A tyrosine, set in a loop between a proline and an arginine, is the most distinctive residue of the surface studied here. It belongs to the target, a pyridoxamine 5'-phosphate oxidase family protein from Hyphomicrobiales.

Target sequence: MIKMTPLMKELLDKALEDGTPCLIGTASKEGRPQISPKGSVAVFDGDKLCYWERSHRSSPKRIAENPFVTVYYRNPARKENPYRAGCIRFHGRARIVSSGPEWEKAWGLTNHEEQSKDPDKKGSAVIIDVDLIEQIDSTVIMKKD

Starting minibinder, 63 residues: SRYLPIYVLVFDIKDKNGEVILEITIEIFIDEKGDVTVYIYIEDKDDKLYRFQFYFKKEELLQ

Folding the sequences together gives this model.
């Protein structure tokens, strides 16, 4: 069972403000990795994360070819972060949504700083269906059955 | 390893009609000293969130 805990939500919601935005790992269909910071990662619902994607270039294209993504949160300096080395890895499958209720919800969950970078709402929602949450040493916190 | 495994438990409390009235989340952390921190979160049907934290020294747990 996967559920974003209130502690996970608090850590993720503060990530950009703390100066430690999440990193998103993607891979091409050939397996070539890319890592990008995304300041808008949020809890979409109980088992899903989202972020707002302003780019219409390589990142959406990579996700369309290979849906596996990792969201990496790290903030060892944050006092109330009990996860090992201040790290959480969220693994799942991403899908890109360009309109409709999920798109509107993801926009609404986007923090104000990131919204200000896309005032005309031209971006897409990336919705991540999480299936594994683990600590940095690969100790499983939660996994989908 | 500086931390032992963590545990996460989630419970739904339902009324007689099967509707969720409370959601309870418990996270248990054990540090390298063997001290335990327990977070308890309760969300009611009105989306109000109650938060509790308990800390236990290893010595208190080994009796």
């Amino acid at each position: 069972m996967i559920k974003m805990t209130p502690l996970m939500k608090e850590l993720l919601d503060k990530a950009l403000e703390d100066g430690t935005p999440c990193l998103i790992g993607t891979a091409s269909k050939e397996g070539r990795p890319q890592i990008s910071p995304k300041g808008s990662v949020a809890v979409f619902d109980g088992d899903k994360l989202c972020y707002w994607e302003r780019s219409h270039r390589s990142s959406p294209k990579r996700i369309a070819e290979n849906p596996f993504v990792t969201v990496y949160y790290r903030n060892p300096a944050r006092k109330e972060n009990p996860y090992r080395a201040g790290c959480i890895r969220f693994h799942g499958r991403a899908r890109i949504v360009s309109s409709g209720p999920e798109w509107e919800k993801a926009w609404g969950l986007t923090n104000h700083e990131e919204q200000s970078k896309d005032p005309d709402k031209k971006g897409s929602a990336v919705i991540i269906d999480v299936d594994l949450i683990e600590q940095i040493d690969s100790t499983v916190i939660m996994k989908k059955d | 390893s500086r931390y032992l495994p963590i545990y996460v438990l989630v419970f739904d409390i339902k009324d007689k009609n099967g509707e969720v009235i409370l959601e309870i989340t418990i996270e248990i952390f054990i540090d390298e000293k063997g001290d335990v921190t327990v977070y308890i979160y309760i969300e009611d049907k009105d989306d109000k969130l109650y938060r509790f934290q308990f800390y236990f020294k290893k010595e208190e747990l080994l009796q």

All structures and outcomes here are computed predictions, untested by experiment. Each candidate adds substitutions to the template, meaning the best design so far. Target residues are always labelled as such; all others are the binder's.

## Candidate 1

The T25V+E27M+F29E+Q53P variant is predicted to be a worse binder than the starting template. Three substitutions rework strand 2, and the fourth puts proline, which lacks a backbone NH for sheet hydrogen bonding, into strand 4. Neither design can be placed reliably on the target, so contacts cannot explain the difference.

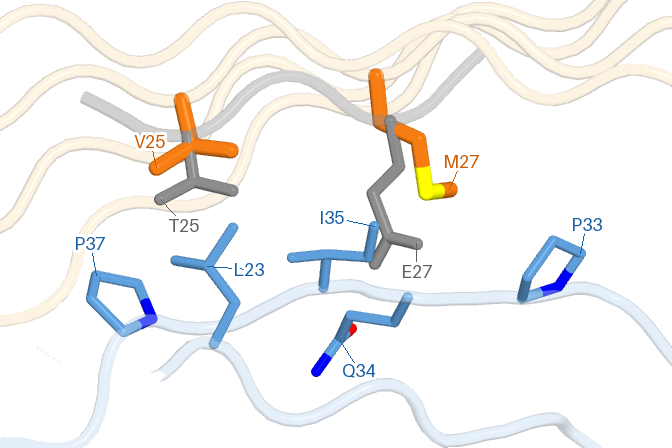
E27M and T25V near target L23, Q34 and I35, with the old binder laid onto the new pose (old side chains gray, new ones orange, target residues blue). Throughout, dashed lines are the polar contacts of just the one model drawn; the text counts only contacts that most of the models share.

## Candidate 2

The sequence containing S1D+V8L+F29V+Y41N is predicted to bind more loosely. It adds an N-terminal acid, enlarges a strand 1 side chain and removes aromatic rings from strands 2 and 3. Its position on the target is again uncertain, and the starting design remains the template.

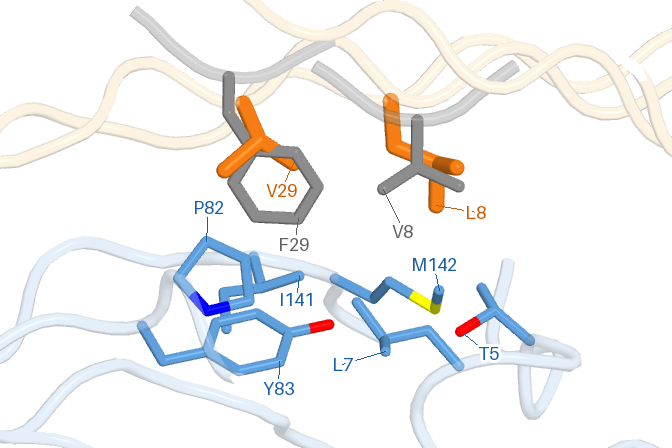
F29V and V8L near target T5, L7, Y83 and M142.

## Candidate 3

The R2N+I6V+E27L+Y41F variant's modelled grip is looser than the template's. Charges disappear from the opening loop and strand 2, while strand 1 loses a methyl group and strand 3 a hydroxyl. No dependable complex emerges to show why this fares worse, and nothing is carried forward.

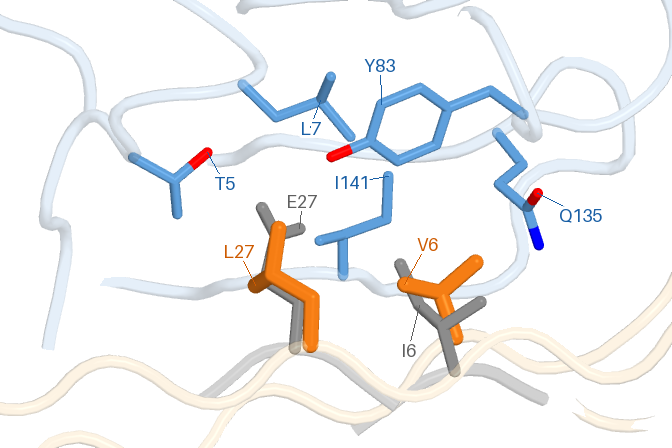
I6V and E27L near target T5, Y83, Q135 and I141.

## Candidate 4

The L4I+I6V+Y41F+Q53K variant is computed to bind more strongly than the template, and replaces it. A well-defined interface now appears. On strand 1, I4 lies against target R84 and makes a backbone hydrogen bond to target Q135, while V6 meets target Q135 and I141. On strand 3, F41 covers target P6 and L7, a nonpolar helical patch suited to a phenyl ring. On strand 4, K53 forms a salt bridge with target E80, which neutral glutamine cannot do.

I6V and Y41F also occur in candidate 3, so that pair does not guarantee a gain. Credit belongs to the set.

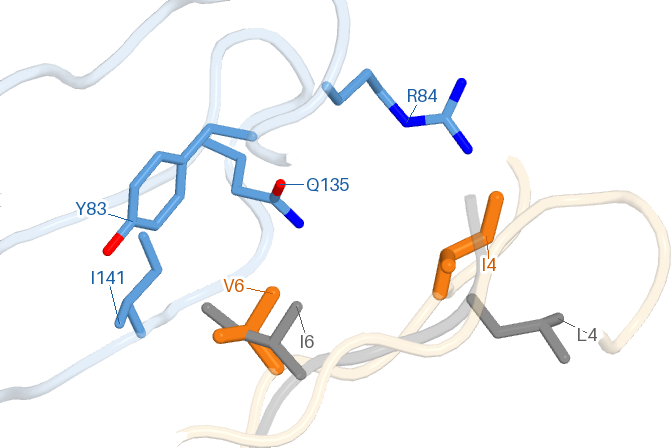
I6V and L4I near target Y83, R84, Q135 and I141.

## Candidate 5

Swapped into the template, I4M+E23M+F29Y+K53M severely impairs predicted binding. Methionines replace I4 and the binder's halves of the salt bridges from E23 to target K3 and from K53 to target E80. F29, nestled against target L7, P82 and Y83, gains a hydroxyl that may be costly to bury. The complex loses its definition, plausibly in part through the missing charges, and the set is dropped.

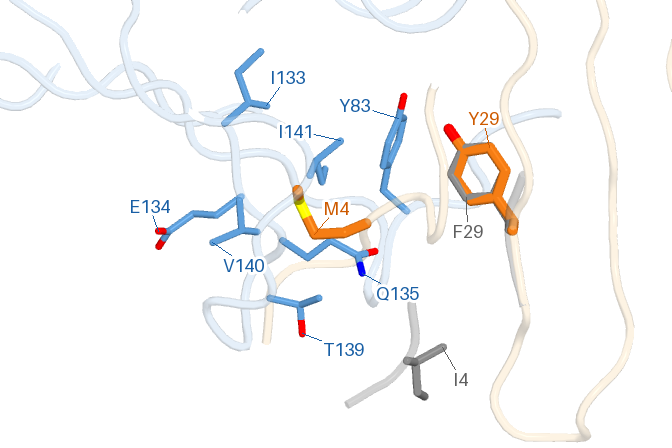
F29Y and I4M laid onto the earlier design's pose, near target Y83, Q135 and I141.

## Candidate 6

The P5G+D12Q variant is predicted to be a better binder and becomes the template. Neither original residue, both on strand 1, holds a steady contact. Afterwards G5 only grazes target Q135, and Q12 still has no regular partner. Elsewhere, T25 gains packing against target K3, while I4 loses its contacts with target R84 and Q135. Removing proline may let the strand settle differently, but the contacts do not clearly explain the gain.

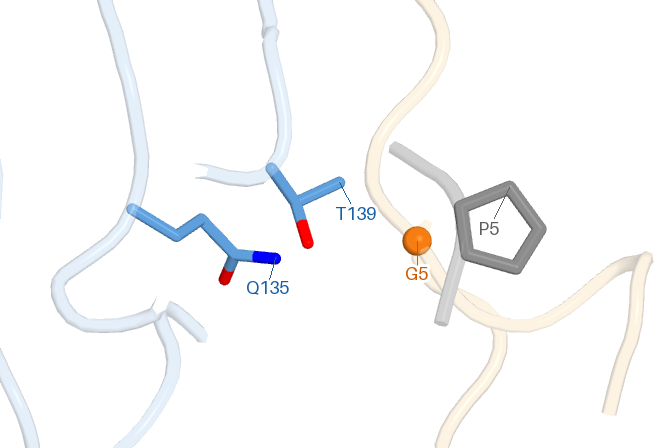
P5G near target Q135 and T139.

## Candidate 7

The sequence containing E27Q+F29H+E32P+L49Y is expected to bind far more loosely and is set aside. Q27 preserves the hydrogen bonds to target T5 and Y83, and Y49, on strand 4, still meets target P6. However, the smaller, more polar H29 keeps target P82 and Y83 but gives up target L7. In a loop, P32 cannot maintain the salt bridge to target R84, and T25 also leaves target K3. Lost nonpolar packing is one likely contributor.

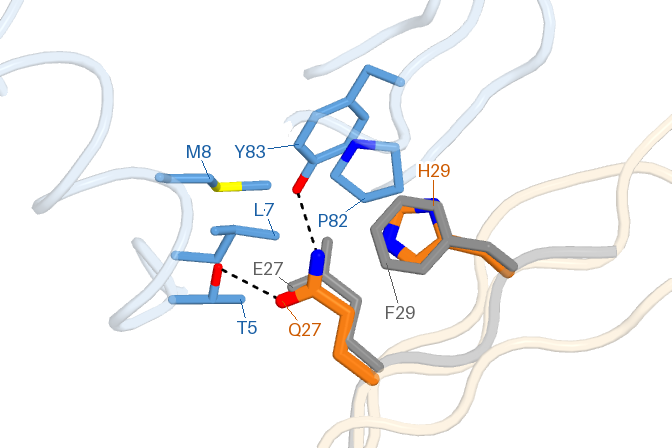
E27Q and F29H near target T5, L7, P82 and Y83.

## Candidate 8

The Y7K+V8I+T37L+R51K variant's predicted grip is much tighter than before, making it the new template. I8, one carbon larger than valine, keeps target T5 and M142 and also reaches target I141. L37 on strand 3 rests against target P82, where threonine had no steady contact. On strand 4, K51 pairs with both target E10 and E80, whereas arginine paired only with the former. Position 7 stays out of steady contact.

S1 and Y3 also close onto target P82, although V6 loses its packing against target Q135 and E32 its salt bridge to target R84. Fuller nonpolar coverage and added charge pairing probably outweigh those losses.

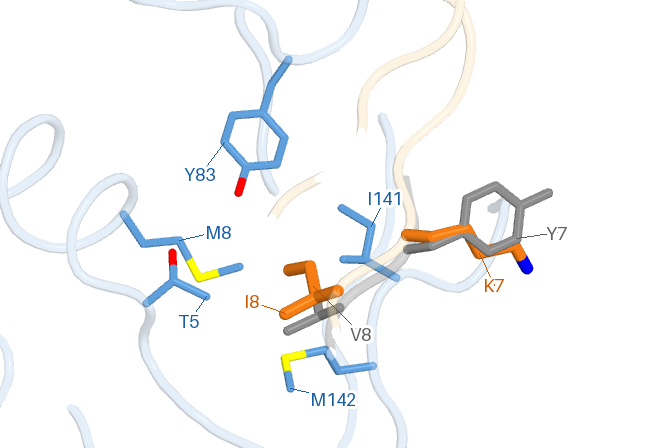
V8I and Y7K near target T5, I141 and M142.

## Candidate 9

The V10Y+L37K+F41K+K53L variant is computed to bind far less strongly than the template, which stays. Lysines replace the nonpolar groups covering target P82, P6 and L7, while leucine removes a charge facing target E80. On strand 1, a bulky ring replaces V10 beside target M1 and K3. No reliable arrangement survives, as might be expected when charged and greasy groups are mismatched to their partners.

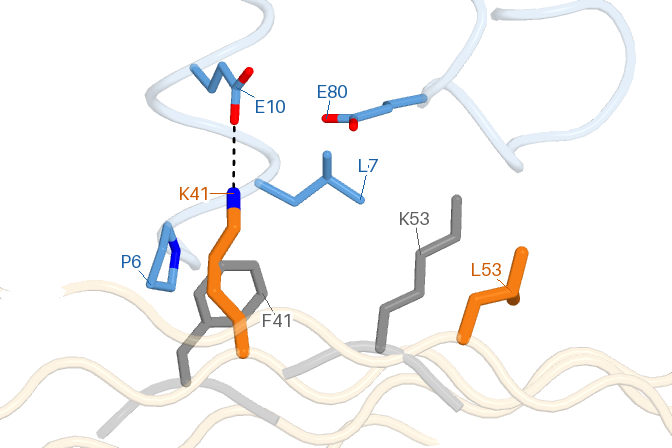
F41K and K53L near target P6, L7, E10 and E80.

## Candidate 10

Introduced into the template, S1A+I8P+L37A+Y39F sharply weakens modelled binding and is discarded. The alanines shorten side chains that touched target P82. Y39, which lies against target L7 from strand 3, loses the hydroxyl that can hydrogen bond to target E80. Proline replaces the well-packed I8 and may distort strand 1. The binder's placement becomes uncertain, and these effects cannot be separated.

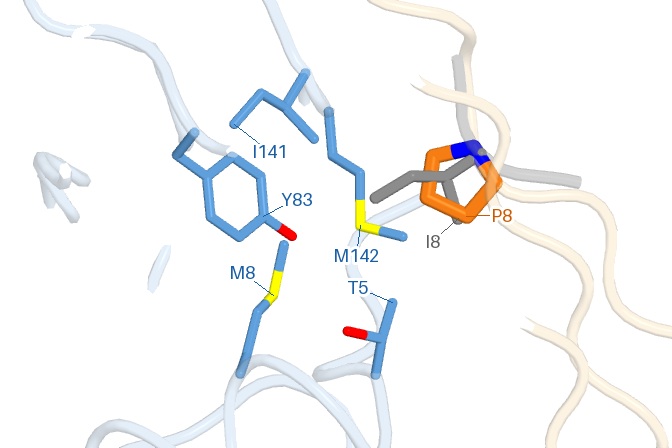
I8P near target T5, I141 and M142.

## Candidate 11

The I8T+E23T+E27D+F41Y variant is predicted to be a worse binder than the template and is not kept. Of isoleucine's partners, T8 retains only target M142. T23 loses the salt bridge to target K3. D27 keeps glutamate's charge but loses its hydrogen bonds to target T5 and Y83, suggesting that reach matters here. Y41 still covers target P6 and L7. New contacts, including a salt bridge from E43 to target K3, apparently fail to offset these losses and others at I4 and T25.

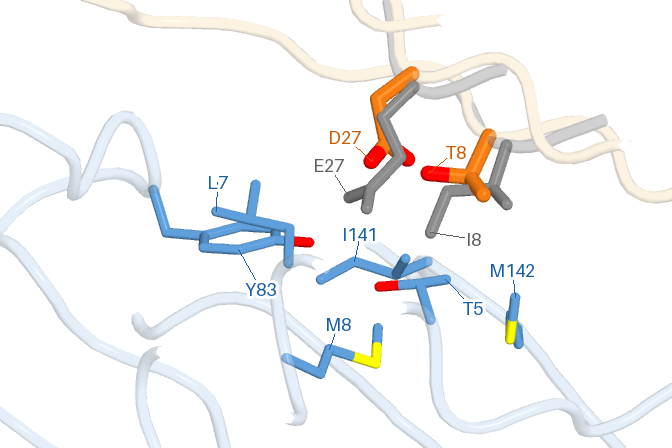
I8T and E27D near target T5, L7, Y83 and M142.

## Candidate 12

The sequence containing E23M+E27D+F29L+L49F is expected to bind much more loosely, so the template stands. Strand 2 loses its charged partner for target K3, some reach toward target T5 and Y83, and its ring against target L7, P82 and Y83. Position 49 grows beside target P6. With no trustworthy complex to inspect, cumulative damage along strand 2 is only an inference.

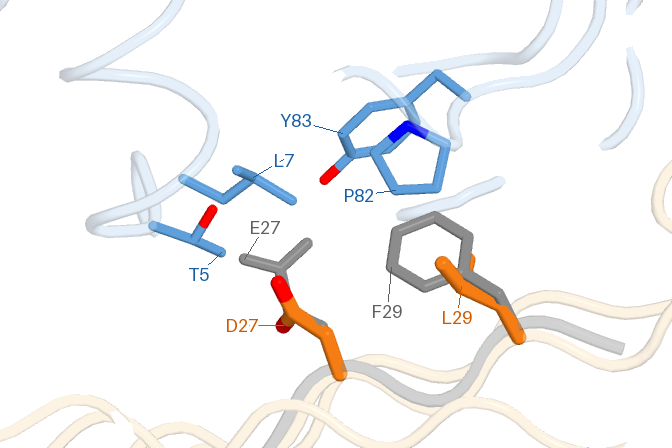
E27D and F29L laid onto the earlier design's pose, near target T5, L7, P82 and Y83.

## Candidate 13

The Y3Q+L49F variant's computed grip is far looser than before, and neither substitution is retained. In the opening loop, Y3 lay against target P82. Q3 instead meets target Y83, with a hydrogen bond to target Q135 and a backbone one to target R84. Meanwhile S1 releases target P82, and I4 loses the packing against target R84 that the current template had recovered. F49, like leucine, touches target P6.

New hydrogen bonds thus need not mean improvement. Uncovering target P82 may be the cost, although the bulk of F49 could also contribute.

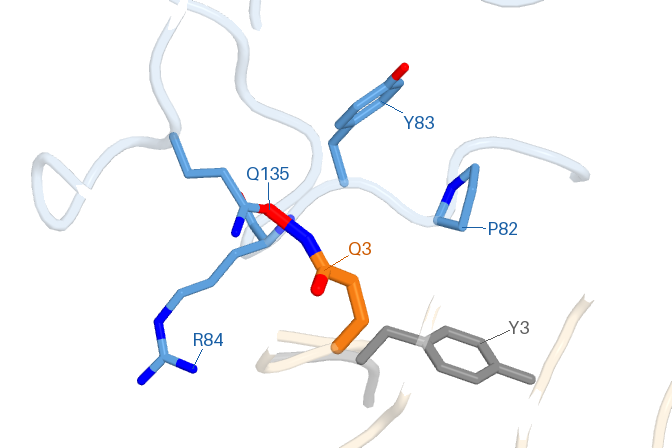
Y3Q near target P82, Y83, R84 and Q135.

## Candidate 14

The S1L+I8W+F29I+F41W variant is predicted to bind much less strongly than the template and is dropped. Tryptophans may crowd the places where I8 fitted target T5, I141 and M142 and F41 fitted target P6 and L7. Around target P82, the S1 hydroxyl and F29 ring both vanish. The binding geometry is now unresolved, and hydrophobic character alone seems insufficient without matching shape.

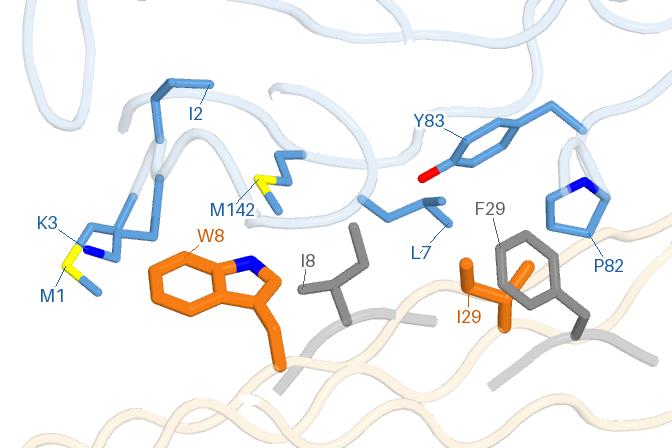
I8W and F29I near target L7, P82, Y83 and M142.

## Candidate 15

Swapped into the template, E27M+F29E greatly impairs predicted binding and is not adopted. Methionine cannot reproduce glutamate's hydrogen bonds to target T5 and Y83, and a carboxylate poorly suits the ring's place against target L7, P82 and Y83. Net charge is unchanged, yet no convincing complex remains, suggesting that the order of polar and nonpolar groups along strand 2 matters.

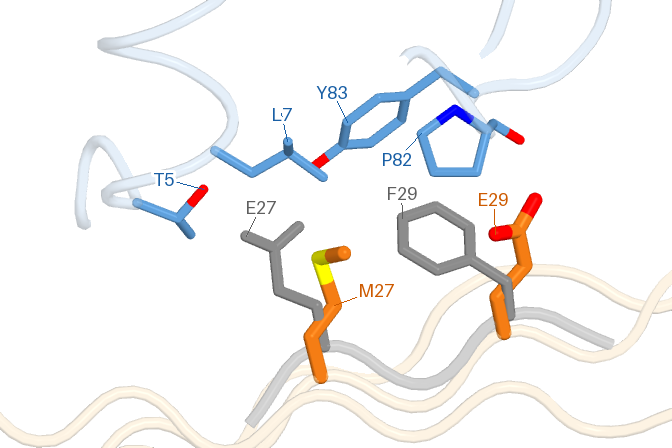
E27M and F29E laid onto the earlier design's pose, near target T5, L7, P82 and Y83.

## Candidate 16

The G5Y+I8Y+F29V+K53R variant is modelled as a far worse binder than the template. Tyrosines add bulk near target Q135 and I141, while valine offers target L7, P82 and Y83 less surface than F29 did. Arginine preserves the charge that paired with target E80, so poor shape is a likelier cause, though the binder's placement is too uncertain to tell.

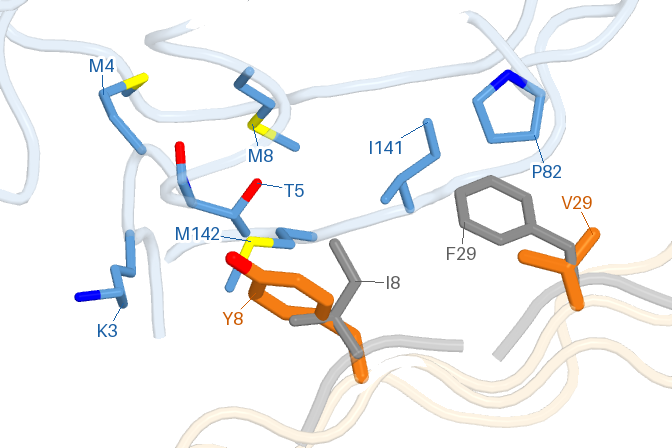
I8Y and F29V laid onto the earlier design's pose, near target T5, P82, I141 and M142.

## What the predictions favor

The best design is candidate 8, which carries L4I+P5G+I6V+Y7K+V8I+D12Q+T37L+Y41F+R51K+Q53K. It is predicted to bind far better than the start, through a confidently modelled interface.

Final sequence: SRYIGVKILVFQIKDKNGEVILEITIEIFIDEKGDVLVYIFIEDKDDKLYKFKFYFKKEELLQ

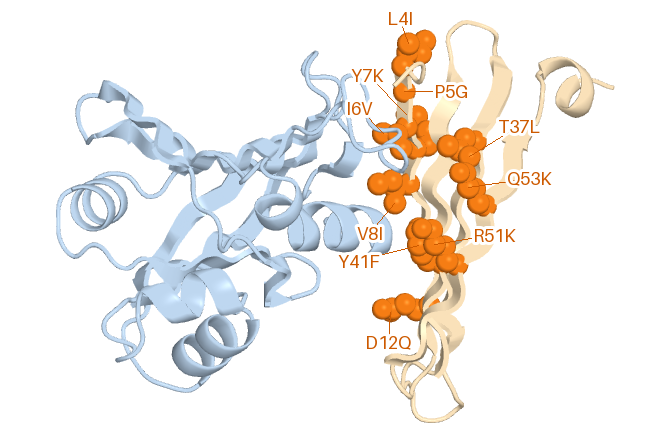
The whole final complex, with the target pale blue, the binder pale orange and side chains that differ from the start as orange spheres.

The predictions favor a closely fitted nonpolar face, although no substitution is tested alone. F29 covers target L7, P82 and Y83, F41 covers target P6 and L7, and L49 adds to target P6. S1, Y3 and L37 surround target P82. Along strand 1, modest branched side chains are preferred: I4 by target R84, V6 and I8 by target I141, and V10 by target M1 and K3.

Polar positions call for suitable charge and reach: E23 for target K3, a glutamate-length hydrogen bonding group at 27 for target T5 and Y83, K51 for target E10 and E80, and Y39 and K53 for target E80. The predictions disfavor combinations that remove these pairings, replace the F29 ring, put charges on the nonpolar patches, uncover target P82, or place proline, threonine or a large aromatic residue at position 8.